The surface covered by the binder was a mostly helical face of a YtzH-like family protein from Bacillaceae. It ran from the target's N-terminus, across a small patch of leucine and isoleucine, to a polar region rich in aspartate, glutamate and glutamine. The binder was an 88-residue miniprotein of three helices.

The target sequence was: MPINEKHKLSLLVDILKNQVEQQYMTTDEYDQISRLTSSLLHEGNLDQTLKQTFTSIQEQHYGNAHHFNQNDVEHWVETIQQYQSNDNNS

The starting binder was: SSERERAARRALEKLFNRALERIEELVKDAKAEGASTEDIREAGKELISLYARLIANLAAKFGVKFSPSEMKAIEDELEEFLERLLAA

This is the structural model for those sequences.
Amino acid sequence: MPINEKHKLSLLVDILKNQVEQQYMTTDEYDQISRLTSSLLHEGNLDQTLKQTFTSIQEQHYGNAHHFNQNDVEHWVETIQQYQSNDNNS
Amino acid sequence: SSERERAARRALEKLFNRALERIEELVKDAKAEGASTEDIREAGKELISLYARLIANLAAKFGVKFSPSEMKAIEDELEEFLERLLAA
């Protein structure tokens, strides 16, 4: 069984946090983020806020050779984590 | 050792512990959904592979490159944890 959306989101957050903390992104991490966000965008019934966030990540990926704006990464993490908190029913 | 070496060790330990937490969450969620032990093991091994890569990437930022045998040891340790959760 494949890893579901919840766990893919958690992995994405952990990768992005490594970049925030070290202010450096490896080529492998950059590729992992691209593949992971692409996978999440192809899942049905995706929340609009997450869709906008992943689209922004993809757009910056195409426009920046292995570099993300630090403030944007921090914002993406915050947005995803807020979604994870709000999506829980309890 | 230097302050940077200590910081690297702390960061790697923190990420390793995060990986353990993510494996625990995966197993708990999959069991609650009624997934079979073998399905959970398959998903868990996939997650372990991804976190092992993340650990390797963090180490590289501190100038540490794990050999293939060191990477296997990290994966084996995470897999042992997964197997303990499946046996519980």
């Amino acid at each position: 069984m494949p890893i579901n959306e919840k766990h893919k989101l958690s992995l994405l957050v952990d990768i992005l946090k490594n970049q925030v903390e070290q202010q450096y992104m490896t080529t492998d991490e950059y590729d992992q983020i691209s593949r992971l966000t692409s996978s999440l965008l192809h899942e049905g019934n995706l929340d609009q806020t997450l869709k906008q966030t992943f689209t922004s990540i993809q757009e910056q990926h195409y426009g920046n050779a292995h570099h993300f704006n630090q403030n944007d990464v921090e914002h993406w993490v915050e947005t995803i984590q807020q979604y994870q908190s709000n999506d829980n029913n309890s | 050792s230097s302050e940077r070496e200590r910081a690297a060790r702390r960061a790697l330990e923190k990420l390793f512990n995060r990986a353990l937490e993510r494996i625990e969450e995966l197993v708990k969620d999959a069991k609650a959904e009624g997934a079979s032990t073998e399905d959970i093991r398959e998903a868990g091994k996939e997650l372990i592979s991804l976190y092992a890569r993340l650990i390797a990437n963090l180490a590289a930022k501190f100038g540490v490159k794990f050999s293939p045998s060191e990477m296997k040891a990290i994966e084996d340790e995470l897999e042992e944890f997964l197997e303990r959760l499946l046996a519980a």

All structures and binding effects here were computed, and only experiments could confirm them.

At the outset, the binder's first helix supplied salt bridges, from K14 to target E21, R22 to target D14, and D29 to target K6. Its second helix laid L47, L50, Y51 and L54 along target I3, L11, D14 and I15, then met the region from target Q22 to Q32 with R53, N57 and K61. Each step mutated the working design, meaning the best one so far, and was judged against it.

The first step, R22Y in the first helix, was predicted to bind much more weakly. The arginine had rested against target S10 and paired with target D14. With tyrosine, the complex could not be modelled with confidence, so the new contacts were unknown. A neutral ring cannot form a salt bridge, which may explain the loss.

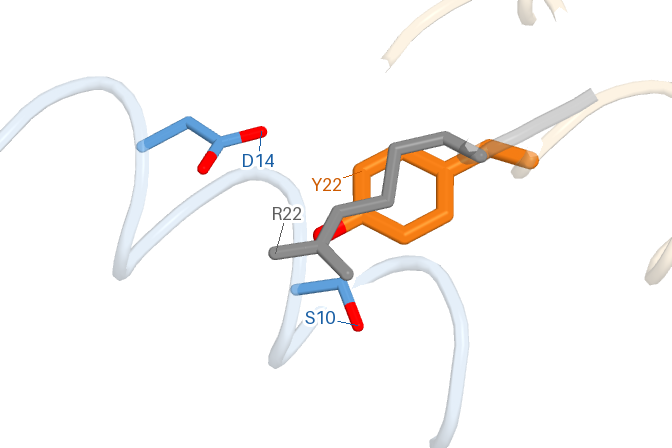
R22Y is shown near target S10 and D14, with the old side chain gray, the new one orange and target residues blue. Dashes in these pictures mark polar contacts in a single prediction; the text goes by what most predictions agree on, which may be fewer bonds.

The next step combined Y51A, K61V and F81H, and it ranked far worse. Binder Y51 had covered target L11 and hydrogen-bonded to D14, while binder K61 had bonded to the backbone of target N18 and Y24 and paired with E29. F81, in the binder's third helix, had no lasting target contact. No reliable binding arrangement emerged. Alanine and valine cannot make those polar bonds, though the blame could not be assigned to any one mutation.

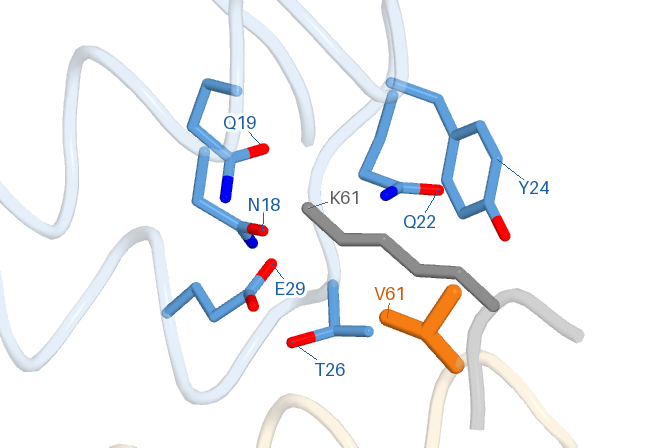
K61V is shown with target N18, Q22, Y24, T26 and E29.

L47A, in the second helix, was computed to be unfavorable. The leucine had nestled against target I3, which alanine could hardly reach, and farther along, binder N57 lost its hydrogen bond to target Q32. Covering that isoleucine seemed to take more than a methyl group.

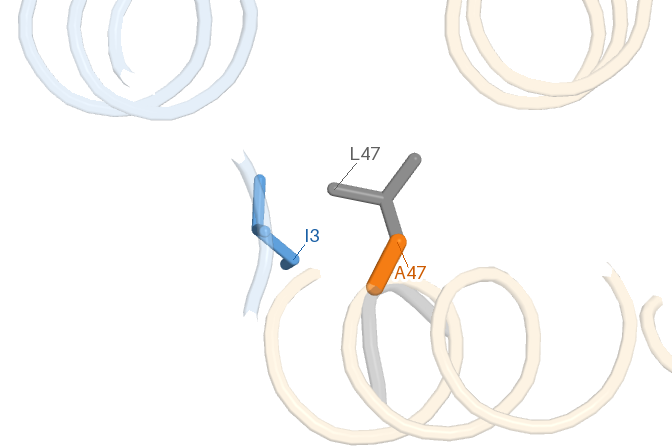
L47A is shown beside target I3.

E33R left the ranking about where it was, so the starting binder remained the working design. The glutamate, in the first helix, had only grazed target M1 and N4, and arginine grazed N4. So marginal a contact apparently accepted either charge.

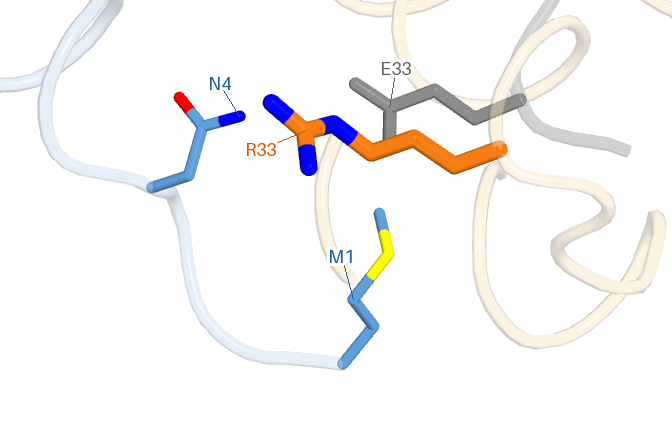
E33R is shown with target M1 and N4.

R18K, also in the first helix, was predicted to bind more tightly and entered the working design. Both side chains lay against target D14, and both offered positive charge near that acid. Lysine's smaller tip may have fitted more easily, but the contacts did not reveal why it won.

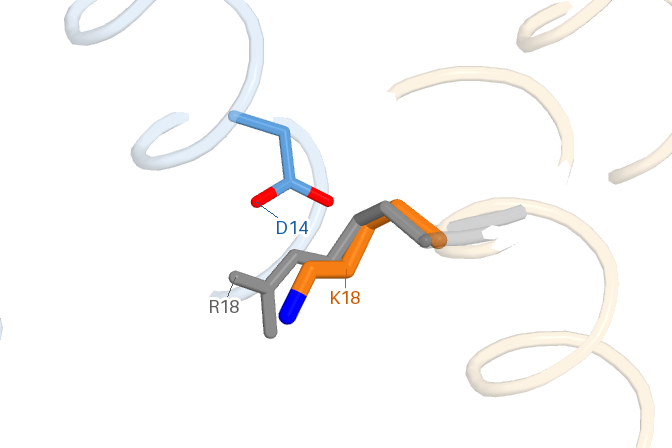
R18K is shown beside target D14.

A7K was predicted to be tolerated, without benefit, and was not kept. At this early position in the first helix, neither alanine nor lysine held any contact with the target.

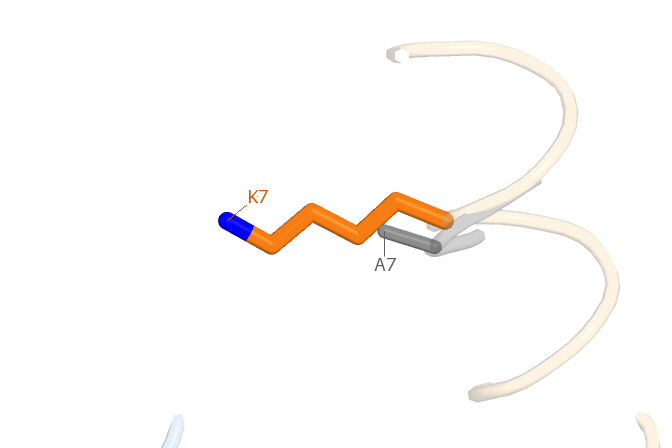
A7K is shown, with no target residue near enough to draw.

The calculation favored the next step, L54V, and it was carried forward. In the middle of the second helix, leucine had touched target D14, I15 and E29, whereas valine touched I15 alone. Nearby, binder L50 gained a backbone hydrogen bond to target Q32, and binder R53 gained a salt bridge to target D31. Plausibly, the shorter side chain kept the useful hydrophobic contact, withdrew from the acids and let its neighbors settle closer.

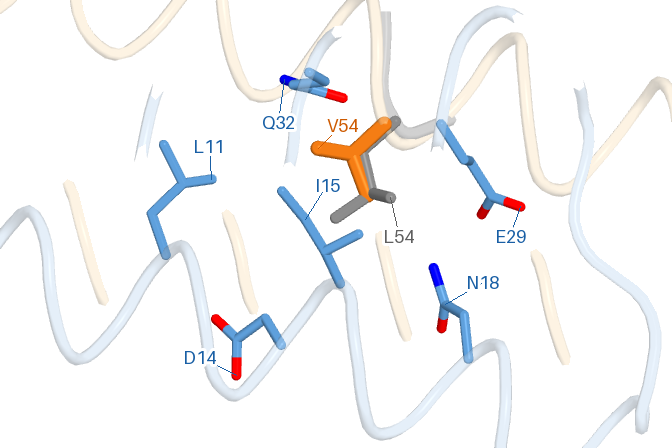
L54V is shown among target L11, D14, I15, N18, E29 and Q32.

Together, D29E, A35R and Y51Q were predicted to be severely damaging. Binder E29 kept the salt bridge to target K6 and the hydrogen bond to H7, and binder R35, in a loop, touched target M1 as alanine had. Binder Q51 still reached target L11 but lost the tyrosine's contact and hydrogen bond with D14.

The surroundings also shifted. Binder K18 gained a salt bridge to target D14 and binder R22 hydrogen-bonded to target S10, while binder K14 and L58 let go of target E21 and Q22, respectively. Losing the tyrosine was a reasonable suspect, since both steps that replaced it fared badly, but it was never changed alone.

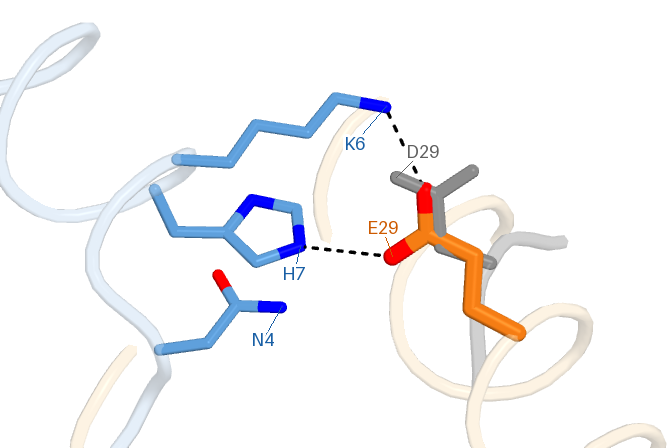
D29E is shown with target N4, K6 and H7.

V54M was strongly disfavored by the calculation, and valine stayed. Methionine kept the contact with target I15 and extended to D14, as leucine once had. This suggested that a long nonpolar side chain crowded an aspartate already engaged by binder R22 and Y51. Touching more of the target did not amount to fitting it better.

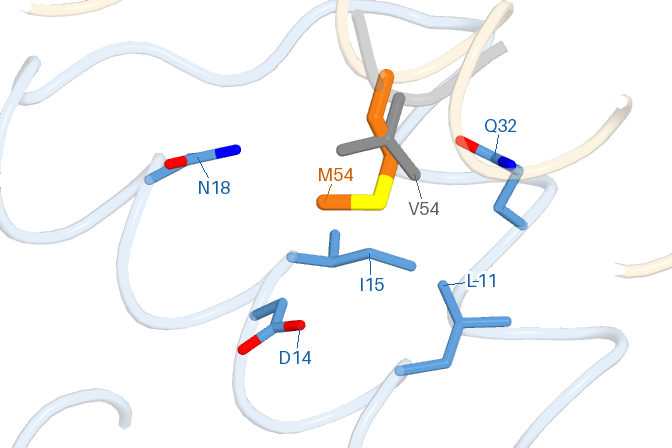
V54M is shown among target L11, D14, I15, N18 and Q32.

With A60E, predicted binding was essentially unchanged. Alanine, late in the second helix, had merely brushed target T26, and glutamate made fuller contact with it. That contact brought no salt bridge or hydrogen bond, and the mutation was set aside.

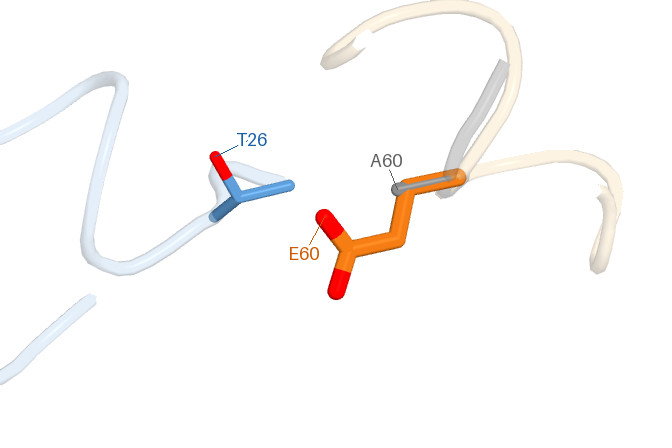
A60E is shown beside target T26.

R53E, V54I and K61V, all in the second helix, ranked worse as a group. Reversing the charge at binder position 53 traded salt bridges with target D28 and D31 for pairing with target R35. Binder I54 touched target L11 as well as I15. Binder V61 stayed against target Q22 and Y24 but gave up lysine's bond to the Y24 backbone and its salt bridge with E29. Binder N57 also switched its hydrogen bonding from target T26 and D28 to Q32. Removing positive charge from this acidic region was a likely cost, although the individual effects could not be separated.

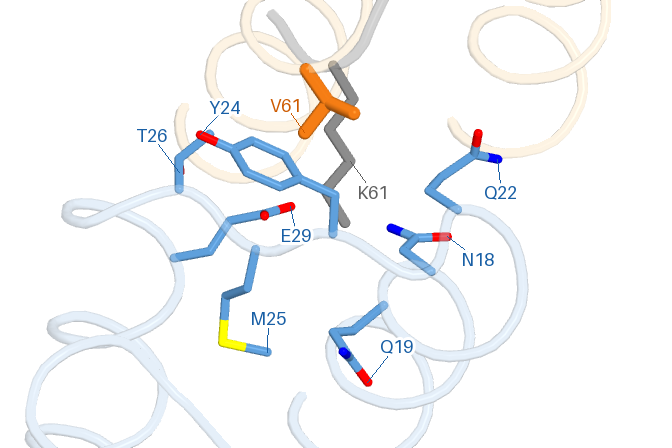
K61V is shown with target N18, Q22, Y24, M25, T26 and E29.

L20K was computed to be neutral and was left out. Neither residue at this first-helix position engaged the target, consistent with so different a side chain having so little effect.

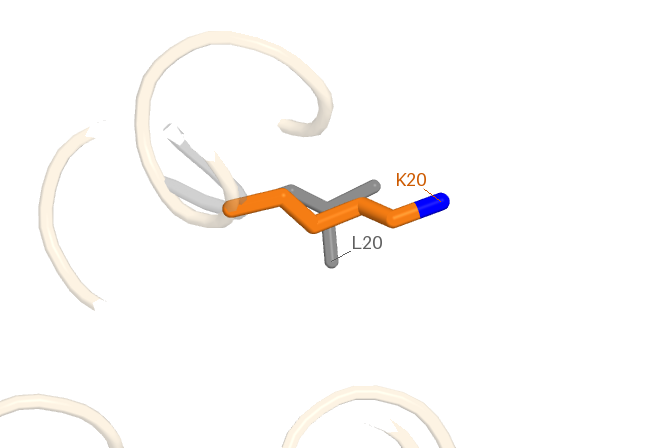
L20K is shown, with no target residue within drawing range.

The step combining S2P, L15S and V64I was predicted to be advantageous, and all three joined the working design. In the first helix, binder L15 had skimmed target N18, and serine made no stable contact. Binder positions 2, at the start of that helix, and 64, in a loop, had no steady hold on the target before or after. Binder K61 also slipped off target T26. These contacts did not explain the gain, and no single mutation could be credited.

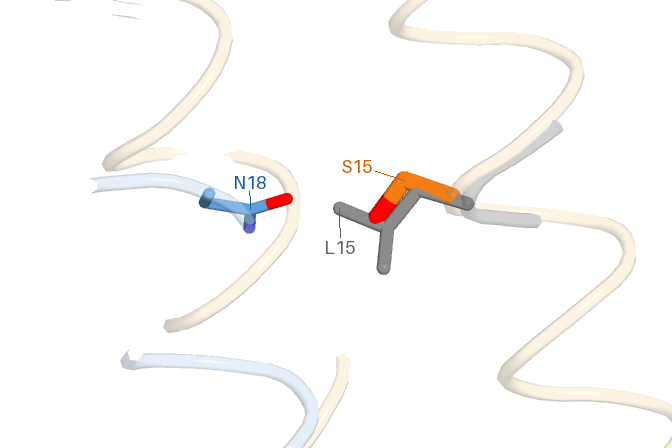
L15S is shown beside target N18.

E5L, A60E and L86I ranked about level with this new working design and were not adopted. Binder E60 again leaned on target T26, while positions 5 and 86, in the binder's first and third helices, stayed out of the interface.

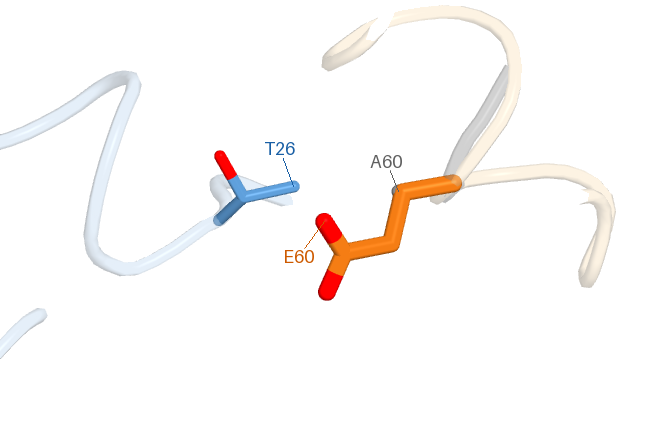
A60E is shown next to target T26.

I55V was neither favored nor disfavored, so isoleucine remained. Although it adjoined binder V54 in the second helix, this position made no persistent target contact with either side chain. Consecutive residues in a helix point in quite different directions.

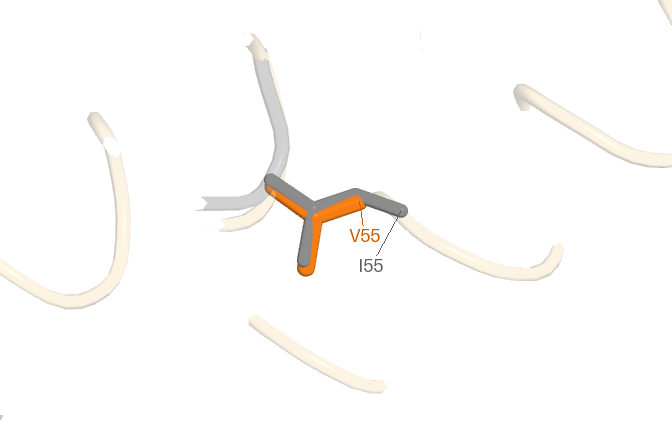
I55V is shown, with no target residue close enough to appear.

K28E, A60E and E75K were predicted to be tolerated, but offered no gain and were dropped. The charge reversals, in the first and third helices, found no target partner. Binder E60 once more met target T26, a contact that had accompanied no improvement either alone or in combination.

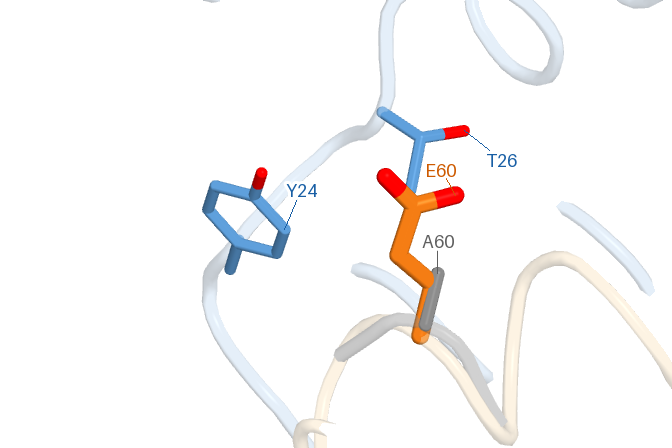
A60E is shown with target Y24 and T26.

A7K, tried on the updated working design, again made no appreciable difference to the ranking and was not retained. As before, neither side chain had a lasting contact with the target.

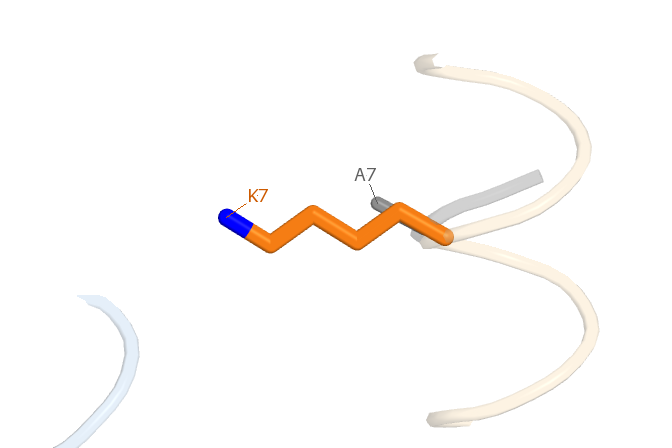
A7K is shown, with the target too distant to be drawn.

The best design overall carried S2P, L15S, R18K, L54V and V64I. It ranked far better than the start, and its interface was predicted with confidence.

Its sequence was: SPERERAARRALEKSFNKALERIEELVKDAKAEGASTEDIREAGKELISLYARVIANLAAKFGIKFSPSEMKAIEDELEEFLERLLAA

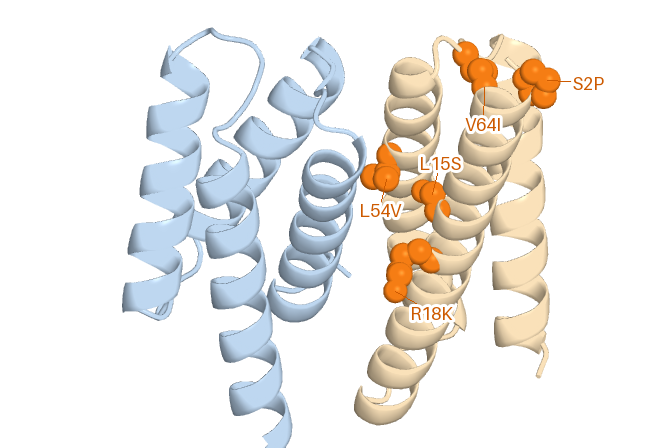
The whole final complex is shown with the target pale blue, the binder pale orange and side chains that differ from the start as orange spheres.

What the predictions favored against this target was a hydrophobic strip bordered by charged and polar partners. On the binder's second helix, that meant leucine at 47 to cover target I3, L50 and Y51 over target L11, and a compact valine at 54 against target I15. Target D14 was surrounded by the binder's tyrosine at 51, arginine at 22 and lysine, in preference to arginine, at 18. Binder R53 and K61 answered the acidic target D28, D29's neighbor on neither side being left out of that cluster, with target D31 paired to R53 and target E29 to K61. Binder K14 and D29 added salt bridges and N57 added hydrogen bonds, though none was tested alone.

The clearest things to avoid, by these predictions, were tyrosine in place of the salt-bridging arginine at 22, a side chain as small as alanine at 47, and one as long as methionine at 54. Combined mutations argued, less directly, for keeping the hydrogen-bonding ring at 51 and the positive charges at 53 and 61.